# Reading the interface of a minibinder against a RimJ/RimL acetyltransferase

The starting design is a 64-residue minibinder that sets three strands and a helix against its target, a RimJ/RimL family protein N-acetyltransferase from Actinomycetes. All structures and binding effects here are computed by a model, not measured.

Target sequence: MTTLEVSWPRRSDPVVLRPPTPADLDQVLTWRNRPDVTRWLLRTEVDPEAYRATWLASVDDPRDHAVVADLDGVVVGTGTLSVGDGMGQSQGDVWRGVEGSLGYLVDPAYAGRGVATAIAGGLLELAFAELGLHRVTAGCFAANAASWRVMEKVGMRREQHGVQDSWHDELGWVDGYTYGILAAEWRARPER

Starting design: MIVRNPSLTITERGGLYRLIVTAEIDGRPVEYRFQARDNDAYAAAQQARRQKRWLARRAAESAR

The two are predicted to dock like this:
């Protein structure tokens, strides 16, 4: 039996995507818990030790693709692609491990340089070209326009609008968006 | 199809969420696994809840 192996590092200009080292996670933790970064995160506070442990362990979990974005030797962001099952009827395996869930964060010092779009685009390439996933989704608070504009730039479509379906610690009950993209849509897109 | 005991388990550590939906379907255990980090946990949680609701409806029909 032949299994596909994920190749790292992966270039997605202007960044290189690669699994984290302990030193990379120390860099990320200098900015990851700043209020301007956590404002739109579902989990605002993380325990640093647990964060390091789960990110370093991702190489041992074929469903957990957790990476840093390296810009000229500086860790400027993180990306995640989490593989899950599709919704499926009771029998068969067609729906096992066929969906991805996409996430990205950028150090605010490097905002506005196309880093988030590069992370998302590189992880979509991983999802569809290497892992053969059927579909990828991403979600955000609706008020986080920077996030869902990245989703649109990489070819994802808004699929859900949750009315007051999310609690925000500053704003109260607010709307959420979910975006999706199919493998066939990704393959049909113009080359870049 | 006979569905029994649908369940959803959610765990979180260090920003990593694991969401597992289980049931017994036609006498066999079935497991649906969803996993997400930070921002993308929203979509994964919605998918896990949808799967569990579908199974719960089938279980109610099976109990009739």
């Amino acid at each position: 039996m032949t299994t596909l192996e994920v190749s790292w590092p992966r270039r997605s200009d202007p960044v290189v995507l690669r699994p984290p080292t302990p030193a990379d996670l120390d860099q990320v933790l200098t900015w990851r818990n700043r209020p301007d970064v956590t404002r739109w995160l579902l989990r605002t506070e993380v325990d640093p030790e647990a964060y390091r442990a789960t990110w370093l362990a991702s190489v041992d979990d074929p469903r957990d693709h957790a990476v840093v974005a390296d810009l000229d030797g500086v860790v400027v962001g993180t990306g995640t692609l989490s593989v899950g099952d599709g919704m499926g009827q009771s029998q068969g395996d067609v729906w096992r491990g066929v969906e991805g869930s996409l996430g990205y964060l950028v150090d605010p010092a490097y905002a506005g340089r196309g880093v988030a779009t590069a992370i998302a685009g590189g992880l979509l390439e991983l999802a569809f070209a290497e892992l053969g996933l059927h579909r990828v989704t991403a979600g955000c608070f609706a008020a986080n326009a920077a996030s869902w504009r990245v989703m649109e730039k990489v070819g994802m479509r808004r699929e859900q609008h949750g009315v007051q379906d999310s609690w925000h610690d500053e704003l109260g009950w607010v709307d959420g968006y979910t975006y999706g993209i199919l493998a066939a849509e990704w393959r049909a897109r113009p080359e870049r | 199809m006979i569905v029994r005991n649908p369940s959803l388990t959610i765990t979180e550590r260090g920003g990593l969420y694991r969401l597992i939906v289980t049931a017994e379907i036609d006498g066999r255990p079935v497991e649906y696994r969803f996993q997400a980090r930070d921002n993308d946990a929203y979509a994964a949680a919605q998918q896990a809840r949808r799967q569990k609701r579908w199974l719960a409806r089938r279980a109610a029909e099976s109990a009739r």

The binder's third strand makes backbone hydrogen bonds with target Asp85 and Arg96. Further along, binder Arg37 and Asp38 form salt bridges with target Asp64 and Arg32, respectively. The helix then begins beside the target strand containing Ser101 and runs out to the target's Met87 loop. Each variant is built on, and compared with, the best design so far, called the template.

## The third strand and the start of the helix

Ala36Gly with Asp40Ser is predicted to boost binding. Binder position 36, on the third strand, only grazes the target with either residue. Early in the helix, Ser40 stays against target Ser101 and Leu102 and gains a hydrogen bond to target Thr80. A small neutral hydroxyl may suit this snug site better than a carboxylate with no charged partner, though neither substitution is tested alone. Both enter the template.

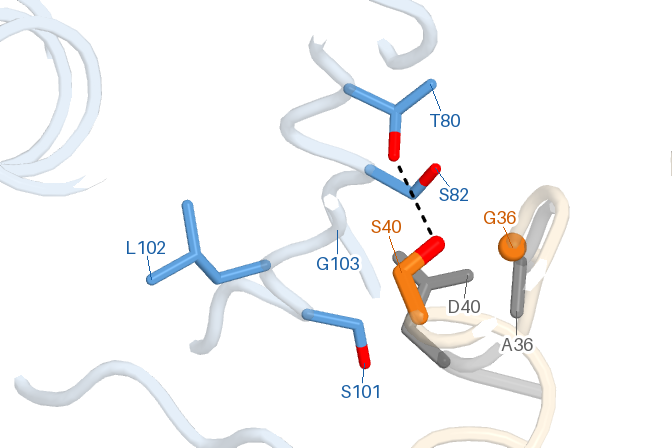
Asp40Ser and Ala36Gly near target Thr80, Ser82, Ser101 and Leu102, with old side chains gray, new ones orange and target residues blue. Each close-up shows one of several predicted models, with close polar atoms joined by dashes; the text follows the consensus of the predictions, so the two can differ.

Glu31Met with Asn39Ser comes out ahead in the prediction. Binder position 31 bonds to target Arg96 through its backbone regardless of the swap, and Ser39, like the asparagine, hydrogen-bonds to the backbone of target Tyr104. The contacts offer no clear explanation, although serine makes the same bond with less bulk. This pair is carried forward too.

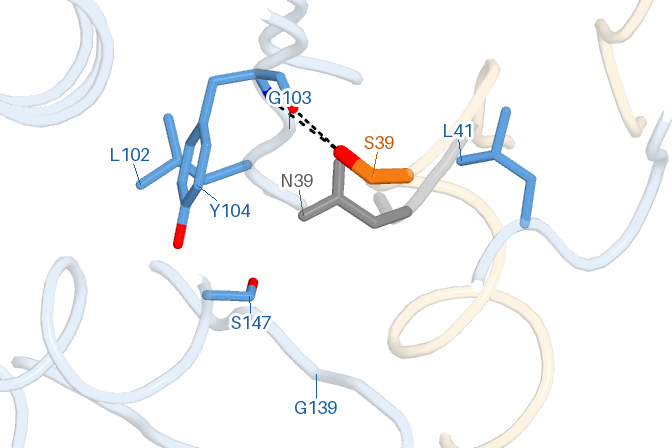
Asn39Ser among target Leu41, Gly103 and Tyr104.

Met31Ala with Ala41Leu leaves predicted binding about where it was. The backbone bond to target Arg96 survives, and Leu41 on the binder helix rests against target Leu42, which alanine hardly reaches. Elsewhere, binder Glu12 loses its salt bridge with target Arg43, so gains and losses may cancel. The template stays as it is.

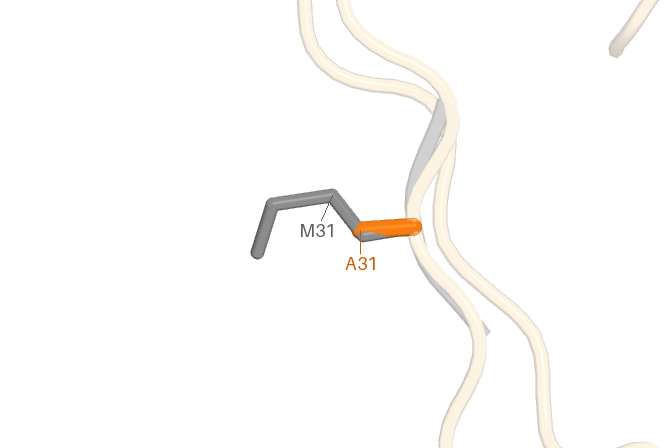
Met31Ala, with no target residue close enough to draw.

## Around the loop between strand and helix

Arg37Tyr with Ala44Ile is strongly disfavored by the calculation. Binder Arg37 lies across target Trp55, Ala66 and Thr80, hydrogen-bonds to target Thr54 and pairs its charge with target Asp64. Tyrosine covers much of that surface and even hydrogen-bonds to the aspartate, but it cannot make a salt bridge. That is a plausible cost, though binder Ile44, which only brushes target Ser101, could also contribute.

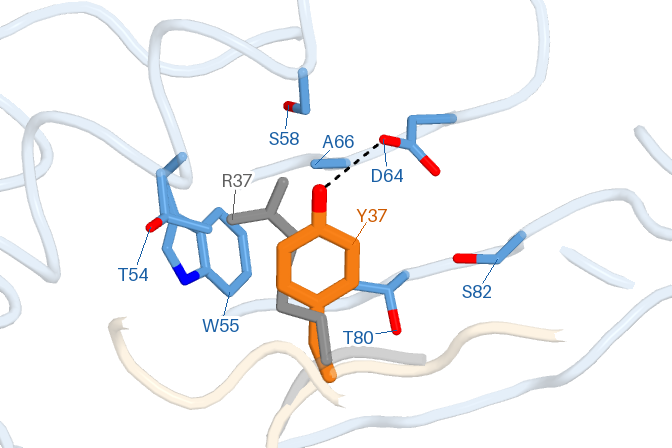
Arg37Tyr beside target Thr54, Trp55, Asp64 and Thr80.

The variant with Ile25Val and Asp38Ser is predicted to bind much more weakly. On the binder's second strand, valine keeps isoleucine's contact with target Ser90. In the loop, Ser38 gives up both the salt bridge to target Arg32 and the contact with target Leu105. The missing carboxylate is the likelier cause, since a short neutral side chain cannot balance the arginine's charge.

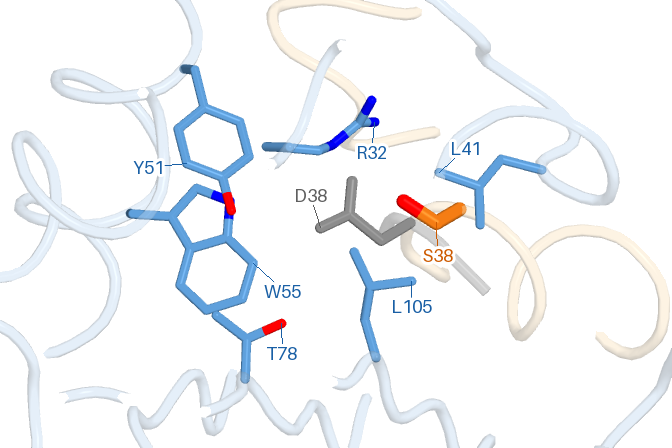
Asp38Ser near target Arg32, Tyr51 and Leu105.

## The third strand's edge and the helix face

Met31Glu alone makes no appreciable difference to predicted binding, and the template keeps methionine. The backbone bond to target Arg96 is again untouched. Because this substitution undoes half of the earlier Glu31Met and Asn39Ser pair, it points to binder Ser39 as the source of that gain.

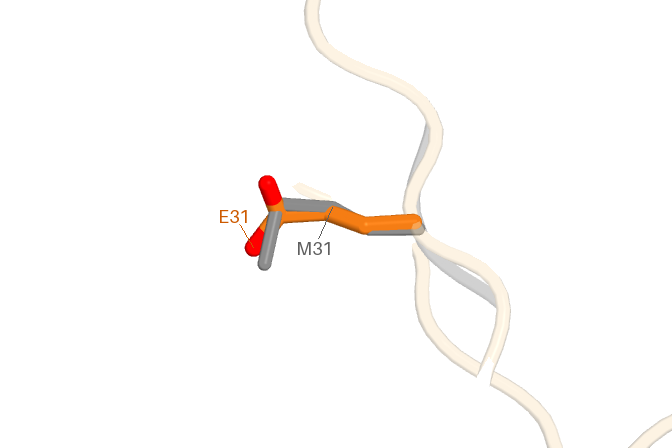
Met31Glu, with no target residue within drawing range.

Met31Arg with Ala44Ile comes out far behind in the prediction. Local contacts explain little: binder position 31 keeps its backbone bond, and position 44 still only skims target Ser101. Nearby, however, binder Tyr42 loses its hydrogen bond to target Ser166, and binder Ala43 loses contact with target Thr137. Both variants containing Ile44 fare badly, so its branched bulk may disturb how the helix sits. It is never isolated, though, and an arginine near target Arg96 could carry its own penalty.

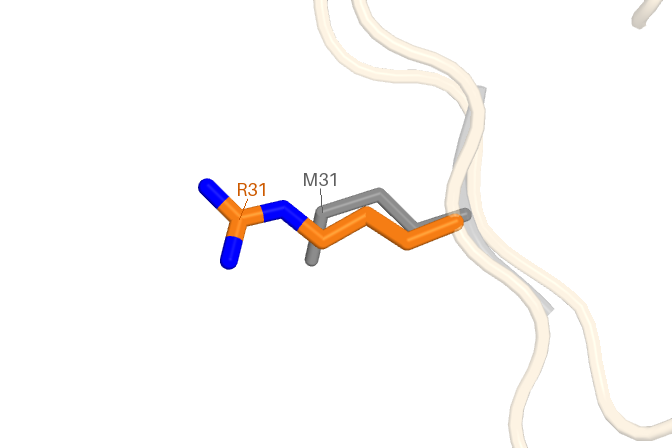
Met31Arg, shown without target residues because none is close enough.

Ala43Lys is predicted to diminish binding sharply. On the binder helix, alanine's methyl group fits against target Thr137 and Ala138. Lysine keeps those contacts and extends to target Thr178, but it brings a positive charge close to target Arg135. Repulsion, perhaps with crowding, appears to outweigh the added surface.

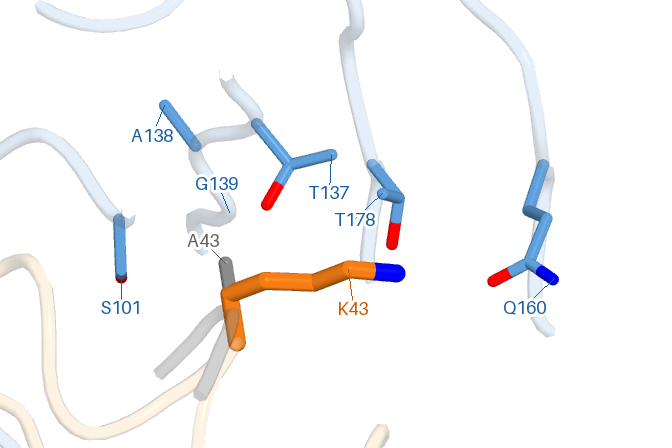
Ala43Lys against target Thr137, Ala138 and Thr178.

## The contacts with target Arg32 and Arg43

The calculation disfavors Asp38Glu with Gln47Val. Binder Glu38 still forms the salt bridge with target Arg32 but no longer lies against target Leu105, suggesting that side-chain length matters here as well as charge. On the helix, binder position 47 makes only glancing contact before and after. Valine does put a nonpolar group near target Asp85 and Glu99, so either substitution could be responsible.

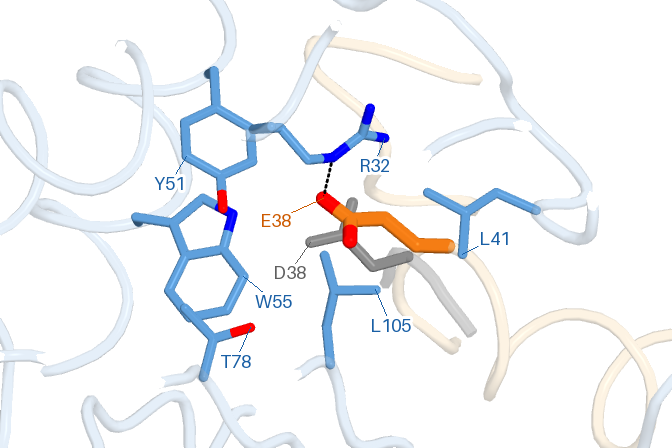
Asp38Glu with target Arg32, Tyr51 and Leu105.

Glu12Ile with Tyr17His, on the binder's first and second strands, is predicted to diminish binding. Isoleucine still touches target Arg43 but cannot replace glutamate's salt bridge, while the smaller histidine ring largely withdraws from target Leu42 and Arg43. The Met31Ala and Ala41Leu variant loses the same salt bridge at no net cost, which hints that the tyrosine matters, without proving it.

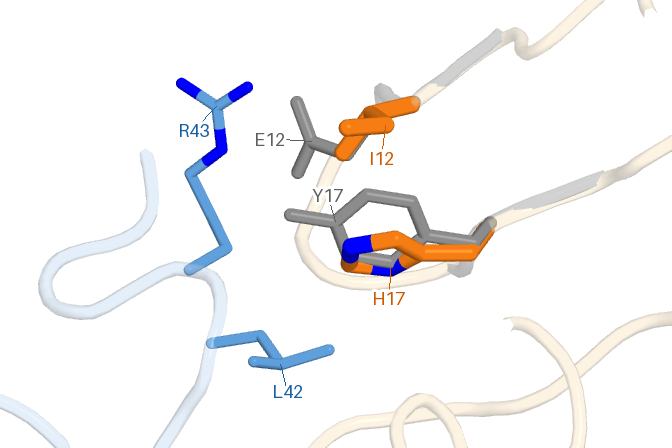
Glu12Ile and Tyr17His beside target Leu42 and Arg43.

## Along the helix and its neighboring strand

With Tyr42Phe, the binder is predicted to bind more weakly. The ring remains against target Leu42, Gly139 and Cys140, and even adds contact with target Phe141 and Gly176. Removing the hydroxyl, however, removes the hydrogen bond to target Ser166. The extra nonpolar contact apparently does not make up for that polar anchor.

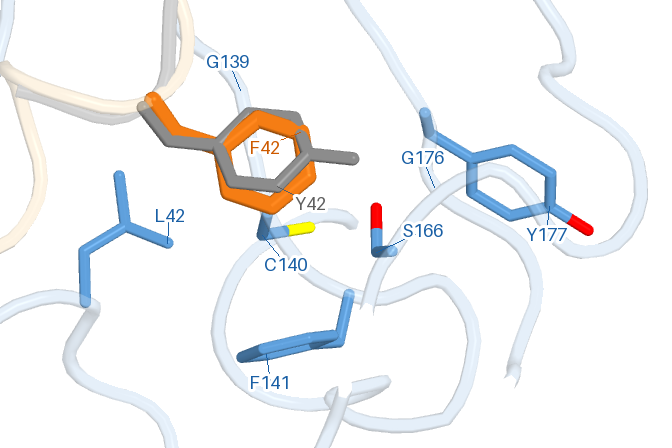
Tyr42Phe among target Leu42, Cys140, Phe141 and Ser166.

Ser39Ala is favored by the calculation. The binder gives up a hydrogen bond to the backbone of target Tyr104 and instead settles a methyl group against target Gly103, while binder Gln46 gains a hydrogen bond to target Asp165. The progression from asparagine to serine to alanine suggests that a compact fit counts for more here than the polar bond. Alanine also costs less to strip of water. It joins the template.

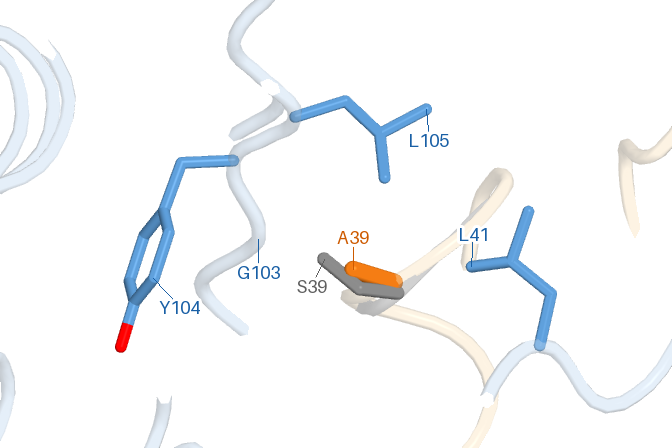
Ser39Ala next to target Gly103 and Tyr104.

Tyr32Arg with Arg37His comes out behind in the prediction. At binder position 32, arginine preserves tyrosine's bond to the backbone of target Gly88 and its contact with target Trp95. Binder His37 hydrogen-bonds to target Thr54, Trp55 and Asp64 but, being mostly neutral, forms no salt bridge. As with tyrosine at this position, the lost charge pair is a reasonable suspect, although a second substitution again clouds the reading.

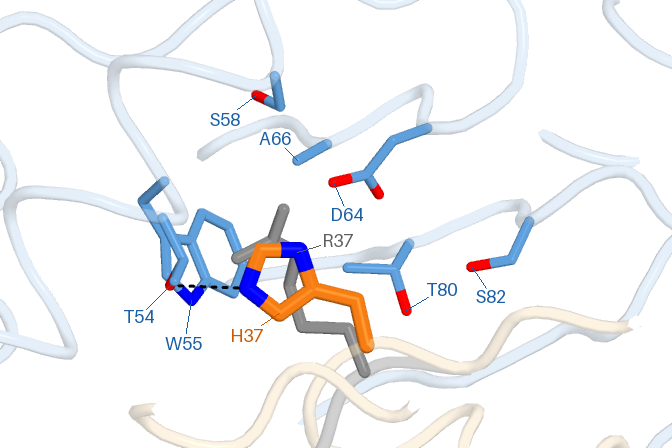
Arg37His near target Thr54, Trp55, Asp64 and Ser82.

Tyr42Met is predicted to diminish binding. Methionine covers the same patch of target Leu42, Gly139 and Cys140 and reaches target Phe141, but the bond to target Ser166 disappears. Binder Gln46 also trades target Asp165 for target Thr178. The agreement with phenylalanine strengthens the inference that the tyrosine hydroxyl is useful.

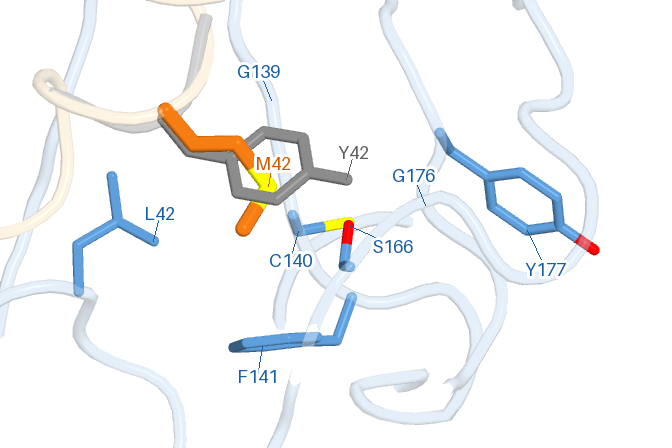
Tyr42Met among target Gly139, Cys140, Phe141 and Ser166.

Arg50Lys comes out roughly level in the prediction and is not adopted. Both binder side chains lean on target Met87, probably through their long aliphatic stems, so the form of the charged tip seems to matter little.

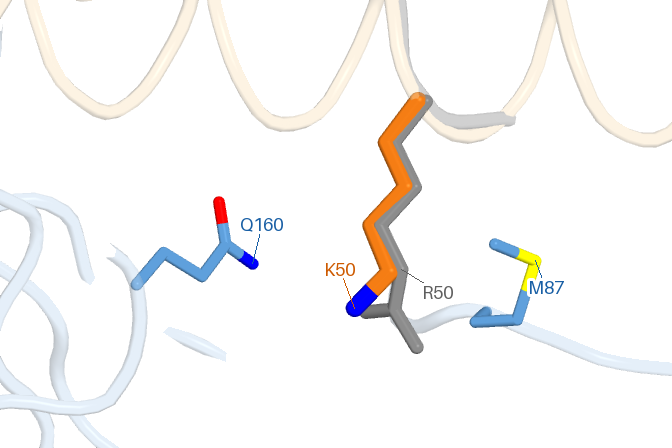
Arg50Lys near target Met87 and Gln160.

## What this target wants from a binder

The best design of the series carries Glu31Met, Ala36Gly, Asn39Ala and Asp40Ser. It is predicted to bind much more tightly than the starting design, and its interface is modelled with confidence.

Final design: MIVRNPSLTITERGGLYRLIVTAEIDGRPVMYRFQGRDASAYAAAQQARRQKRWLARRAAESAR

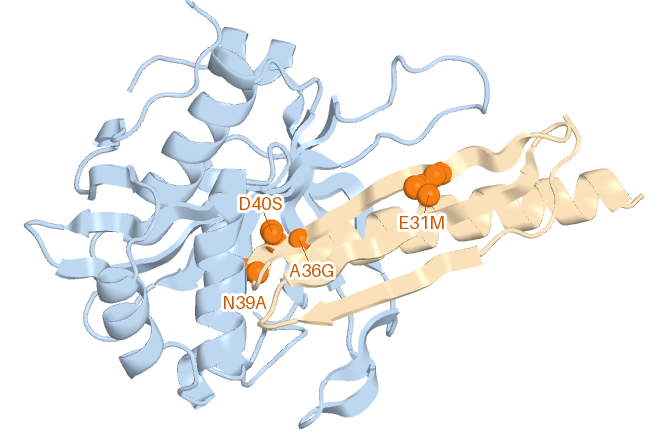
The final complex, with the target pale blue, the binder pale orange and the side chains that differ from the start as orange spheres.

The predictions favor small residues where the binder presses against the target's strands: alanine at 39 against target Gly103, alanine at 43 against target Thr137 and Ala138, and serine at 40 together with glycine at 36.

Around that close fit, they favor specific polar anchors. The cleanest evidence is for binder Tyr42, whose hydroxyl reaches target Ser166. Variants with paired substitutions also support keeping binder Arg37 opposite target Asp64, binder Asp38 opposite target Arg32, and binder Glu12 and Tyr17 around target Arg43.

There is more freedom at binder position 31, which bonds through its backbone and takes methionine or glutamate about equally well, and at 50, where lysine can stand in for arginine. The calculations argue against a long positive side chain at 43, a purely nonpolar one at 42, removing the charges at 37 and 38, and probably isoleucine at 44. On this surface, extra contact is not predicted to help when it costs a matched charge or crowds a tight fit.